The target is a STAS-like domain from a Succinivibrio sp. protein. Its binding site in this run was a largely hydrophobic surface where helices meet a β-strand, and the binder was a nanobody.

Target sequence: MAHVIKTVVLPDGALASRKNAIPYRQEILQILSENSDGLVNIDLKGVKTISGSFADECIGVLVMQIGFENLIKRIKLINGSQNVVRSIADAINIRKLEMSSQI

Starting nanobody: QVQLVESGGGSVQAGGSLRLSCAASGYNISLYIMAWFRQAPGKGDERVAVINGYDGSTNYADSVKGRFTISQDNAKNTVYLQMNSLKPEDTALYYCASGFLLLPPGQYQNWGQGTQVTVSS

Co-folded model of the target and the binder:
Amino acid sequence: MAHVIKTVVLPDGALASRKNAIPYRQEILQILSENSDGLVNIDLKGVKTISGSFADECIGVLVMQIGFENLIKRIKLINGSQNVVRSIADAINIRKLEMSSQI
Amino acid sequence: QVQLVESGGGSVQAGGSLRLSCAASGYNISLYIMAWFRQAPGKGDERVAVINGYDGSTNYADSVKGRFTISQDNAKNTVYLQMNSLKPEDTALYYCASGFLLLPPGQYQNWGQGTQVTVSS
Repeated sequence: MAHVIKTVVLPDGALASRKNAIPYRQEILQILSENSDGLVNIDLKGVKTISGSFADECIGVLVMQIGFENLIKRIKLINGSQNVVRSIADAINIRKLEMSSQI
Repeated sequence: QVQLVESGGGSVQAGGSLRLSCAASGYNISLYIMAWFRQAPGKGDERVAVINGYDGSTNYADSVKGRFTISQDNAKNTVYLQMNSLKPEDTALYYCASGFLLLPPGQYQNWGQGTQVTVSS
């Protein structure tokens, strides 16, 4: 039974700054480190657009830090528009490919 | 641009076989849950087969278990539905859908237009 530990709400509007993404990634990582199981929801309801840079820094980098298998086990994206979810998926894919080639 | 394009539909006699293809462009299917749905005349949509693009696990509706097989070819970014021992009740518009792995279960964001399968007795 997968239970939601916490929901991290991303800011409203157009998310473009890599710098502004860092605190959200750090919050996600802290929740995961304090809880050995369960889900973190990332709530995208207010996100109108998201740049590749923000998507990468916020979510894509997690591939490198916790691995892709843990990412799909522990993180869910909720309330996101098709384009926003796609931008996040693309950022994850890029990092997954980078991880595979670093051997 | 993300697209799903089905092919391989047609008319066959009962007991025959068909193989449907769902070619994806604009994203990597290994990060997605891929599904085949069908809509028969006068009936609602039925999800007939699902494949997890990452781990390859599959699930089937009871109505098609043992007769239909979903598979994927990551090099071609394509999902297949092999349909054997076809029955007239399998007559439907077949279409594929995709949902990103991090979405809640059963959520699909991209849909194909479909390919018609007609099975005559």

Residues are numbered sequentially along each chain, not by an antibody scheme. All structures and binding changes here came from computation, and none was measured in the lab.

In the starting complex, the binder's CDR3 laid Phe100 through Leu103 across the target's Ile72, Leu77, Val85 and their neighbours, while its Gln109 and Asn110 reached target Gln82. Leu31 of CDR1 and Tyr54 of CDR2 both met target Phe68, and Asn28 of CDR1 hydrogen-bonded to target Asn93. Each trial substituted binder residues in the baseline, the best design up to that point, which was initially this starting nanobody.

The thing to know about Gly26Ser + Tyr27Asn is that it was predicted to weaken the interaction greatly. In CDR1, the Gly26 backbone had hydrogen-bonded to target Arg86, while Tyr27 had no consistent contact. The variant could not be placed reliably on the target. An aromatic ring at 27 may support the loop from within, but the paired substitutions left that uncertain.

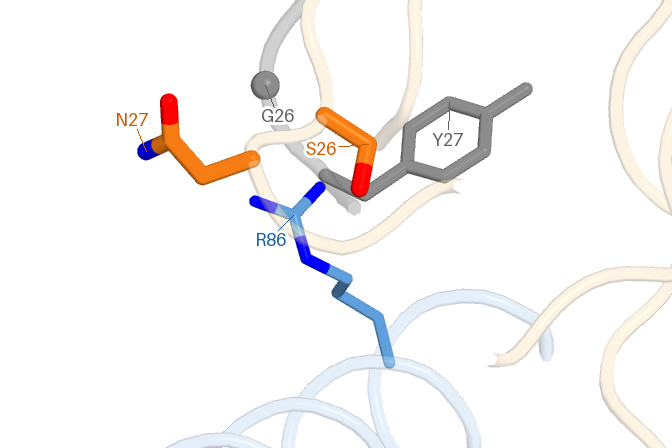
Gly26Ser + Tyr27Asn, overlaid on the baseline pose near target Arg86, with old side chains gray, new ones orange and target residues blue. These views use one predicted model apiece and draw its polar contacts as dashes; the text goes by what most predictions agree on, which may be fewer bonds.

Gly26Trp rendered the binder neither more nor less potent in the prediction. The backbone hydrogen bond to target Arg86 gave way to packing against the same residue, as suits an indole beside an arginine. The position evidently had room for bulk, but the exchange was about even and was not kept.

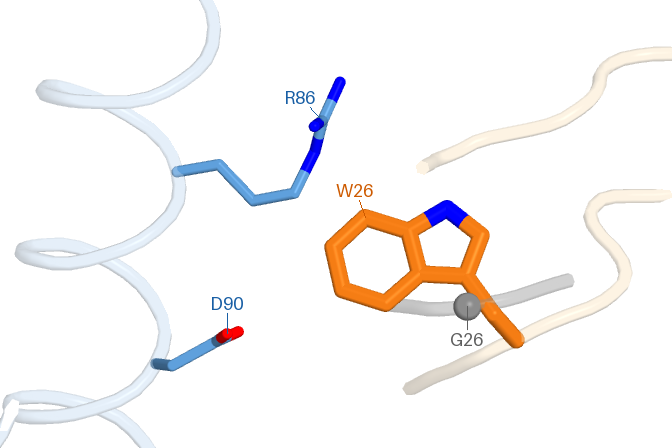
Gly26Trp with target Arg86 and Asp90.

Our model suggested that Tyr27Trp + Leu101Glu severely hindered recognition of the target. Leu101 had rested against target Ile72, with a backbone hydrogen bond to target Lys76, and the variant found no dependable binding mode. A carboxylate is a poor partner for isoleucine, although the larger ring at 27 could also have disturbed CDR1.

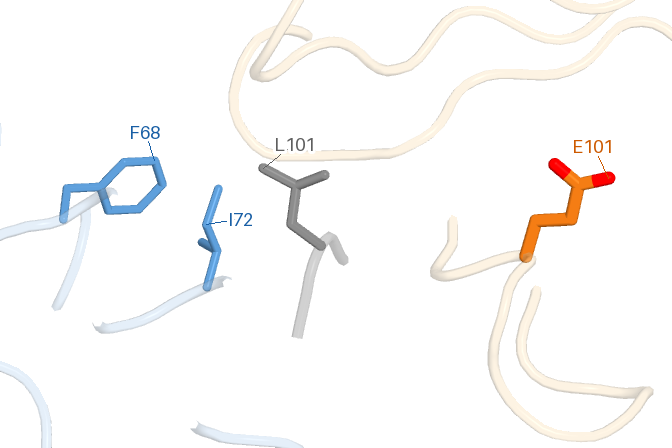
Leu101Glu, overlaid on the baseline pose, with target Phe68 and Ile72.

When the binder took on Tyr54Val + Phe100Tyr + Leu102Lys, the result was a large predicted loss of binding. Phe100 had lain against the target's Leu77, Val85, Ala89 and Ile92, and Leu102 against its Leu71, Ile72, Ile75 and Leu77. No convincing complex emerged. Burying a lysine among those aliphatic side chains was probably costly, but the variant also added a hydroxyl at 100 and removed the Tyr54 ring from target Phe68 and Ile72.

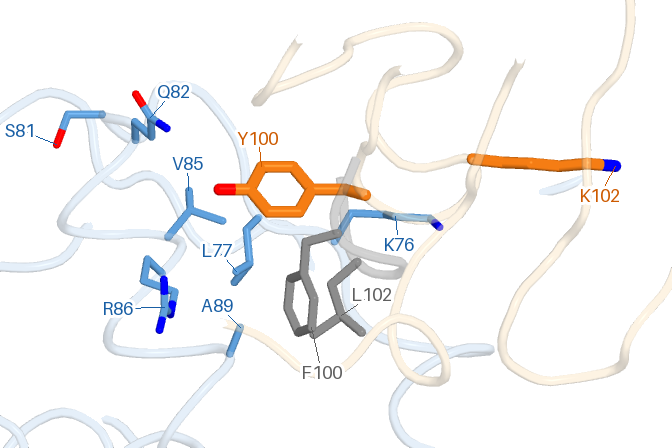
Phe100Tyr + Leu102Lys, overlaid on the baseline pose, with target residues including Leu77, Val85 and Ala89.

The main point about Tyr54Met is that it weakened the modelled interaction. Methionine still touched target Phe68 and Ile72, so the contacts alone did not explain the decline. A flexible chain may fit that patch less well than a flat ring. The baseline kept its tyrosine.

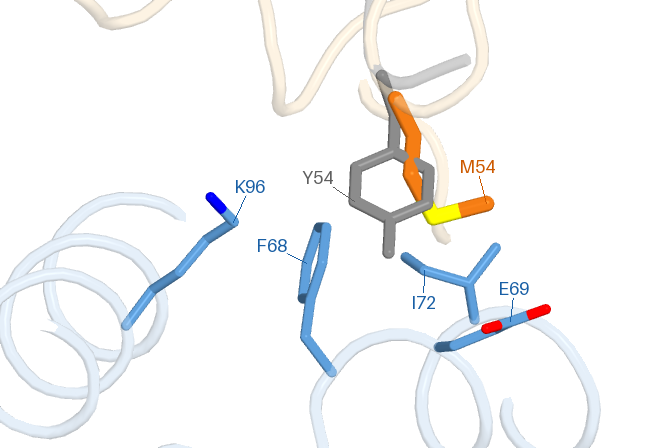
Tyr54Met with target Phe68, Glu69, Ile72 and Lys96.

Leu103Phe made the binder a much poorer predicted partner. Leucine had sat against target Val85, and with phenylalanine the nanobody no longer settled into a reliable position. Both residues are hydrophobic, so I would suspect shape, with too little room for a rigid ring between the loop and the target.

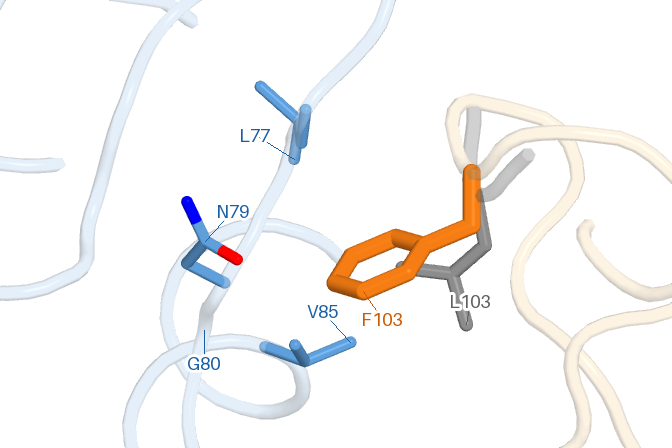
Leu103Phe with target Leu77, Asn79, Gly80 and Val85.

The model indicated that Leu102Val sharply impaired recognition. Besides filling a hydrophobic pocket, Leu102 had paired its backbone with that of target Leu77, on the strand. Valine generally suits strand geometry, yet the docking became uncertain. Its shorter, β-branched side chain probably could not reach far enough toward target Leu71 and Ile75.

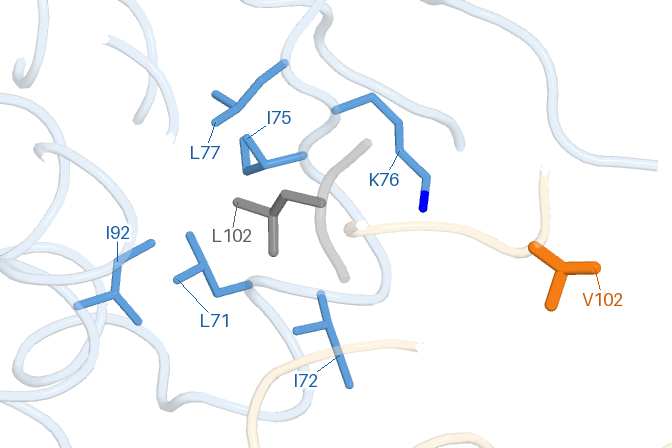
Leu102Val, overlaid on the baseline pose, with target residues including Leu71, Ile72, Ile75 and Leu77.

With Pro104Tyr in the binder, the result was an improvement in predicted binding. Proline had only grazed the target's Lys76, Leu77 and Ile78. Tyrosine spread over the target's strands, packing against Leu39, Asn41, Lys76 and Ile78 and hydrogen-bonding to Asn41. A ring with a polar tip suits such a mixed surface. The binder's Leu103 also gained a backbone hydrogen bond to target Lys76, perhaps because losing the proline freed the loop. This variant became the baseline.

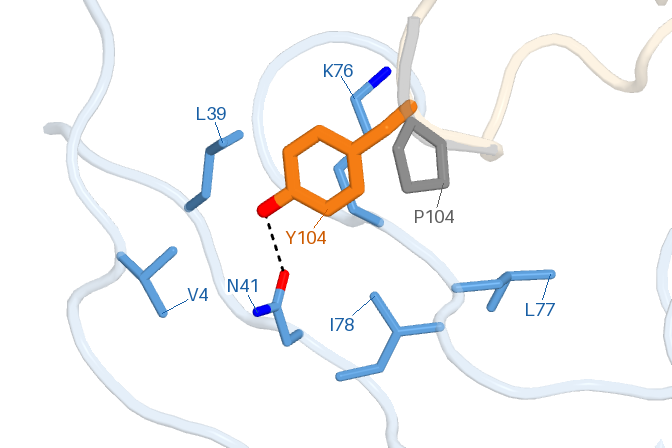
Pro104Tyr with target residues including Leu39, Asn41, Lys76 and Ile78.

What mattered about Gly26Asp + Leu103Asp + Tyr104Phe was that it greatly weakened the computed interaction. No trustworthy complex was obtained. Aspartate at 103 put a charge where leucine now lay against target Leu77 and Val85, and phenylalanine at 104 lacked the hydroxyl suited to target Asn41. Either could have hurt, and the contribution from position 26 could not be separated.

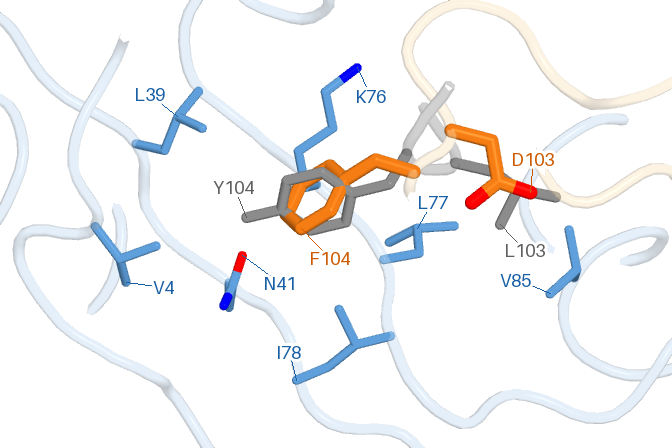
Leu103Asp + Tyr104Phe, overlaid on the baseline pose, with target residues including Asn41, Leu77 and Val85.

Leu31Phe + Tyr54Ile + Gln109Phe left the binder far less potent in the prediction. Leu31 had fitted against the target's Phe68, Asn93 and Lys96, with Tyr54 alongside, while Gln109 had met target Gln82 and Val85. The variant had no well-defined placement. Crowding at 31, loss of the ring at 54 and loss of the amide at 109 were all plausible causes.

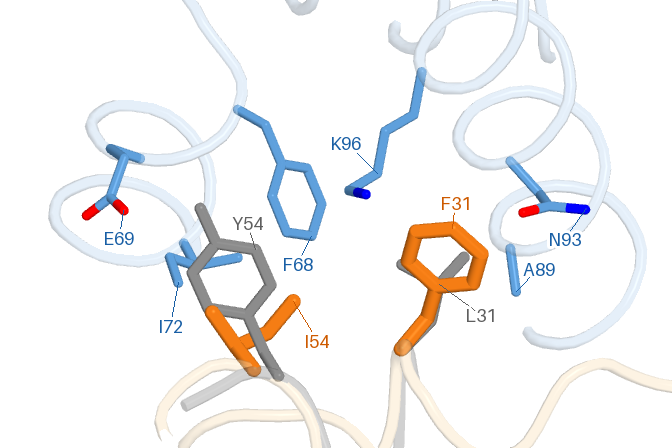
Leu31Phe + Tyr54Ile, overlaid on the baseline pose, with target residues including Phe68, Ile72, Asn93 and Lys96.

Our model suggested that Tyr54His + Asn110Gly enhanced recognition. Histidine kept the packing on target Phe68 and Ile72, gave up that on Lys96, and added a hydrogen bond to Glu69. Glycine at 110 lost the hydrogen bond to target Gln82, while the binder's Tyr27 came to rest on target Arg86. An imidazole offers both a flat face and a donor for a carboxylate, an attractive explanation, but neither substitution was tested alone. Both were carried into the baseline.

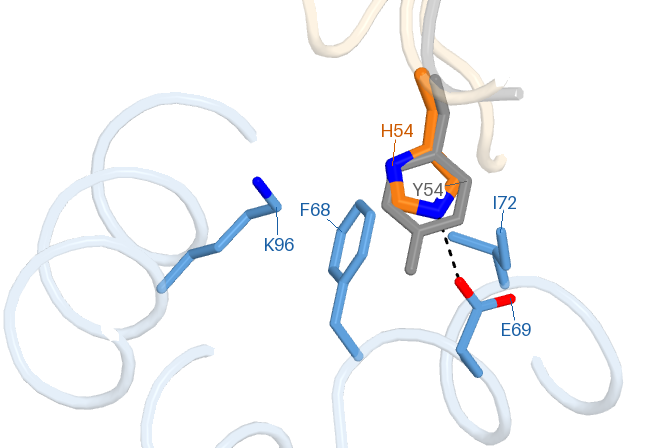
Tyr54His with target Phe68, Glu69, Ile72 and Lys96.

Giving the binder Phe100Tyr alone resulted in a loss of predicted binding. The ring retained its neighbours, target Leu77, Val85, Ala89 and Ile92, but the binder's Leu102 lost touch with target Leu71, and its Tyr27 with target Arg86. The hydroxyl probably sat poorly in this nonpolar hollow and shifted the surrounding loops. Phenylalanine stayed.

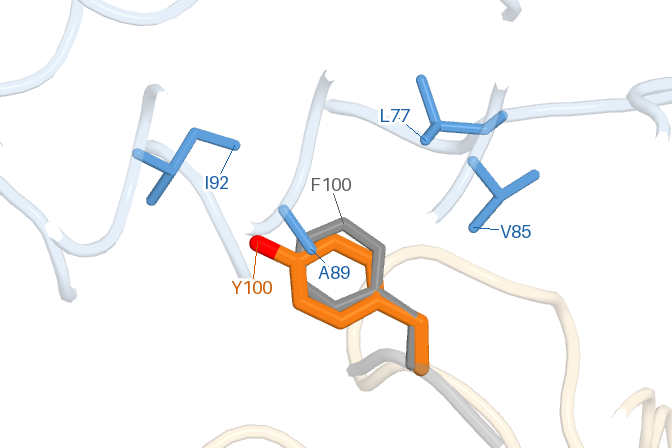
Phe100Tyr with target Leu77, Val85, Ala89 and Ile92.

The thing to note about Gly26Ser is that it left the predicted interaction essentially alone. Gly26 by now only brushed target Arg86 and Asp90, and serine restored the backbone hydrogen bond to Arg86 without clear benefit, so it was not adopted. This pointed toward Tyr27Asn as the trouble in the first trial, although the baseline had changed since.

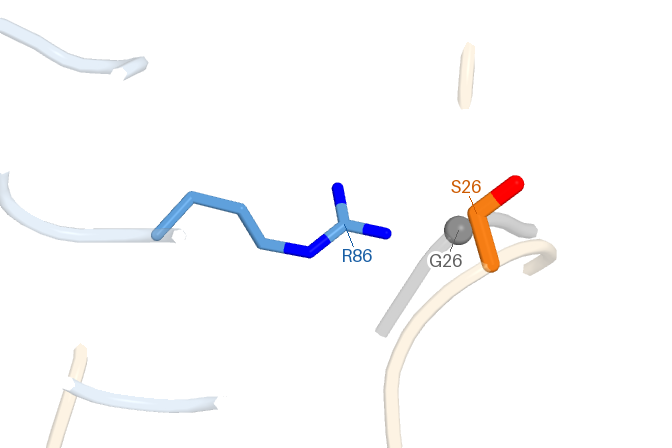
Gly26Ser with target Arg86.

Tyr27Gln + His54Asn + Leu102Tyr rendered the binder much less potent by computation. The variant gave no credible complex. Tyrosine may have been too large and polar for the pocket that Leu102 filled, but the rings that had lain on target Arg86 and Phe68, at binder positions 27 and 54, were removed at the same time.

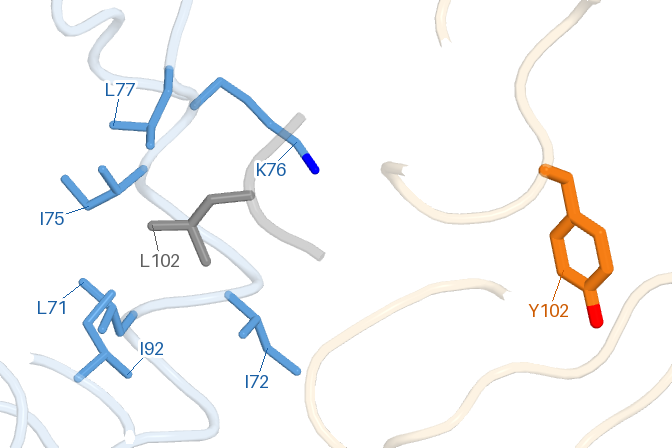
Leu102Tyr, overlaid on the baseline pose, with target residues including Leu71, Ile72, Ile75 and Leu77.

According to the model, Gly26Glu + Tyr27Phe + Pro105Asp improved recognition. The substituted residues' own contacts did not explain why. Glu26 only skimmed target Arg86, Phe27 lost the tyrosine's packing there, and position 105 made no regular contact before or after. Elsewhere, the binder's framework Gln3 gained a hydrogen bond to target Gln82, and its Leu101 regained packing on target Ile72. A subtle reseating of the loops, or attraction between Glu26 and the arginine, may have helped. All three substitutions entered the baseline.

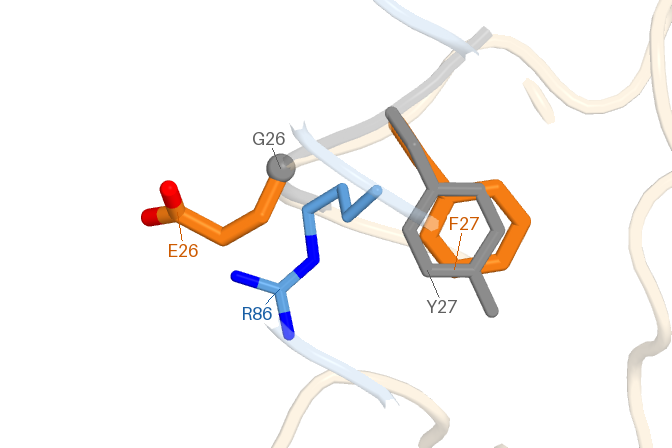
Gly26Glu + Tyr27Phe with target Arg86.

When the binder acquired Leu31Val + Leu102Gly + Tyr104Lys, predicted binding fell steeply. Val31 kept the leucine's partners. Gly102 preserved the backbone pairing with target Leu77 but left the pocket empty, and Lys104 made only glancing contact with target Lys76 and Ile78. The binder's Leu103 lost its hydrogen bond to target Lys76, and His54 its packing on target Ile72. New contacts from binder Phe27, Ser30 and His54 did not compensate. Backbone pairing apparently needed side-chain packing around it.

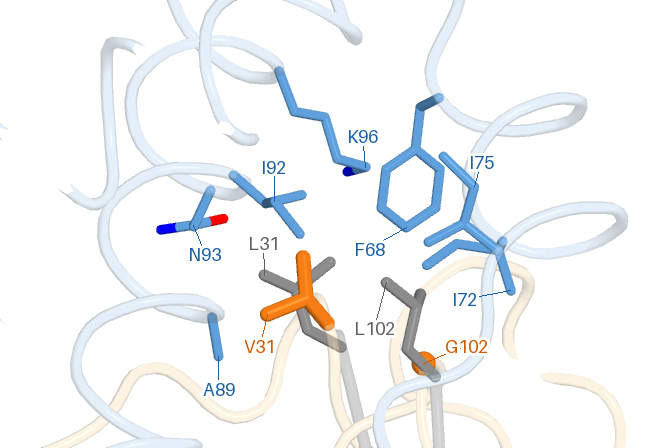
Leu31Val + Leu102Gly with target residues including Phe68, Ile72, Ile75 and Ile92.

The upshot of Leu31Val + Tyr32Gly + Gln109Tyr was a much weaker modelled interaction. Val31 no longer reached target Lys96, and Gly32 gave up the tyrosine's packing on target Ala89. Tyr109 packed against target Gln82, Val85 and Arg86, exchanging the hydrogen bond to the Gly80 backbone for one from its own backbone to Gln82. Despite some new packing elsewhere, binder Gln3 lost its bond to target Gln82 and His54 slipped off target Ile72. Trimming CDR1 may have loosened the fit, though no substitution was isolated.

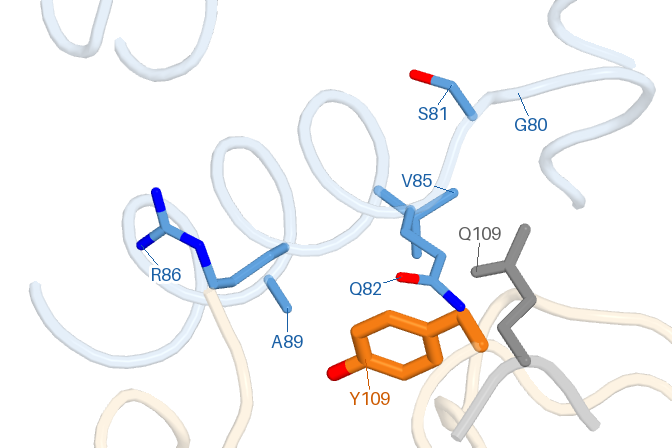
Gln109Tyr with target residues including Gly80, Gln82, Val85 and Arg86.

The best design overall carried Gly26Glu + Tyr27Phe + Tyr54His + Pro104Tyr + Pro105Asp + Asn110Gly. It was predicted to bind far better than the starting nanobody, with a confidently modelled interface.

Final nanobody: QVQLVESGGGSVQAGGSLRLSCAASEFNISLYIMAWFRQAPGKGDERVAVINGHDGSTNYADSVKGRFTISQDNAKNTVYLQMNSLKPEDTALYYCASGFLLLYDGQYQGWGQGTQVTVSS

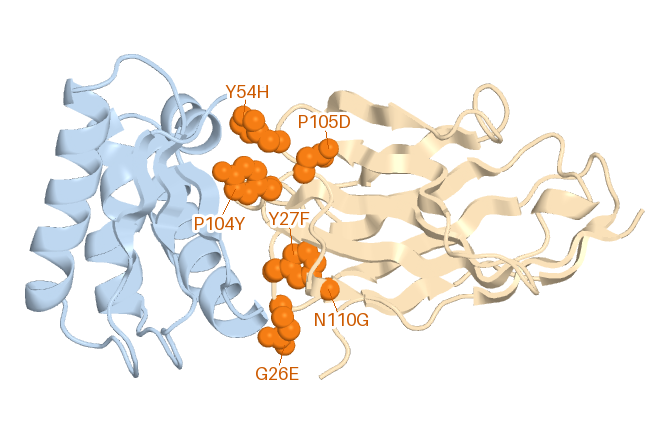
The whole final complex, with the target pale blue, the binder pale orange and side chains that differ from the start as orange spheres.

For this target, the predictions favored a CDR3 that pairs its backbone with the strand at target Lys76 and Leu77 and fits the adjoining hydrophobic surface closely. That meant phenylalanine at binder position 100, leucine at 102 and 103, and tyrosine at 104 to cover the strands and bond to target Asn41. Even conservative departures fared worse, whether a hydroxyl at 100, a shorter chain at 102 or a ring at 103. Charges at 101 through 104 also seemed best avoided, though these were tested only in combinations.

Around that core, the predictions favored a ring at binder position 54 against target Phe68 and Ile72, with histidine also able to bond to Glu69. On less direct evidence, they supported keeping the binder's Leu31, Tyr32, Leu101 and Gln109, along with an aromatic residue at 27. Position 26 tolerated small and large side chains alike, whereas the CDR3 core called for a close match in both size and polarity.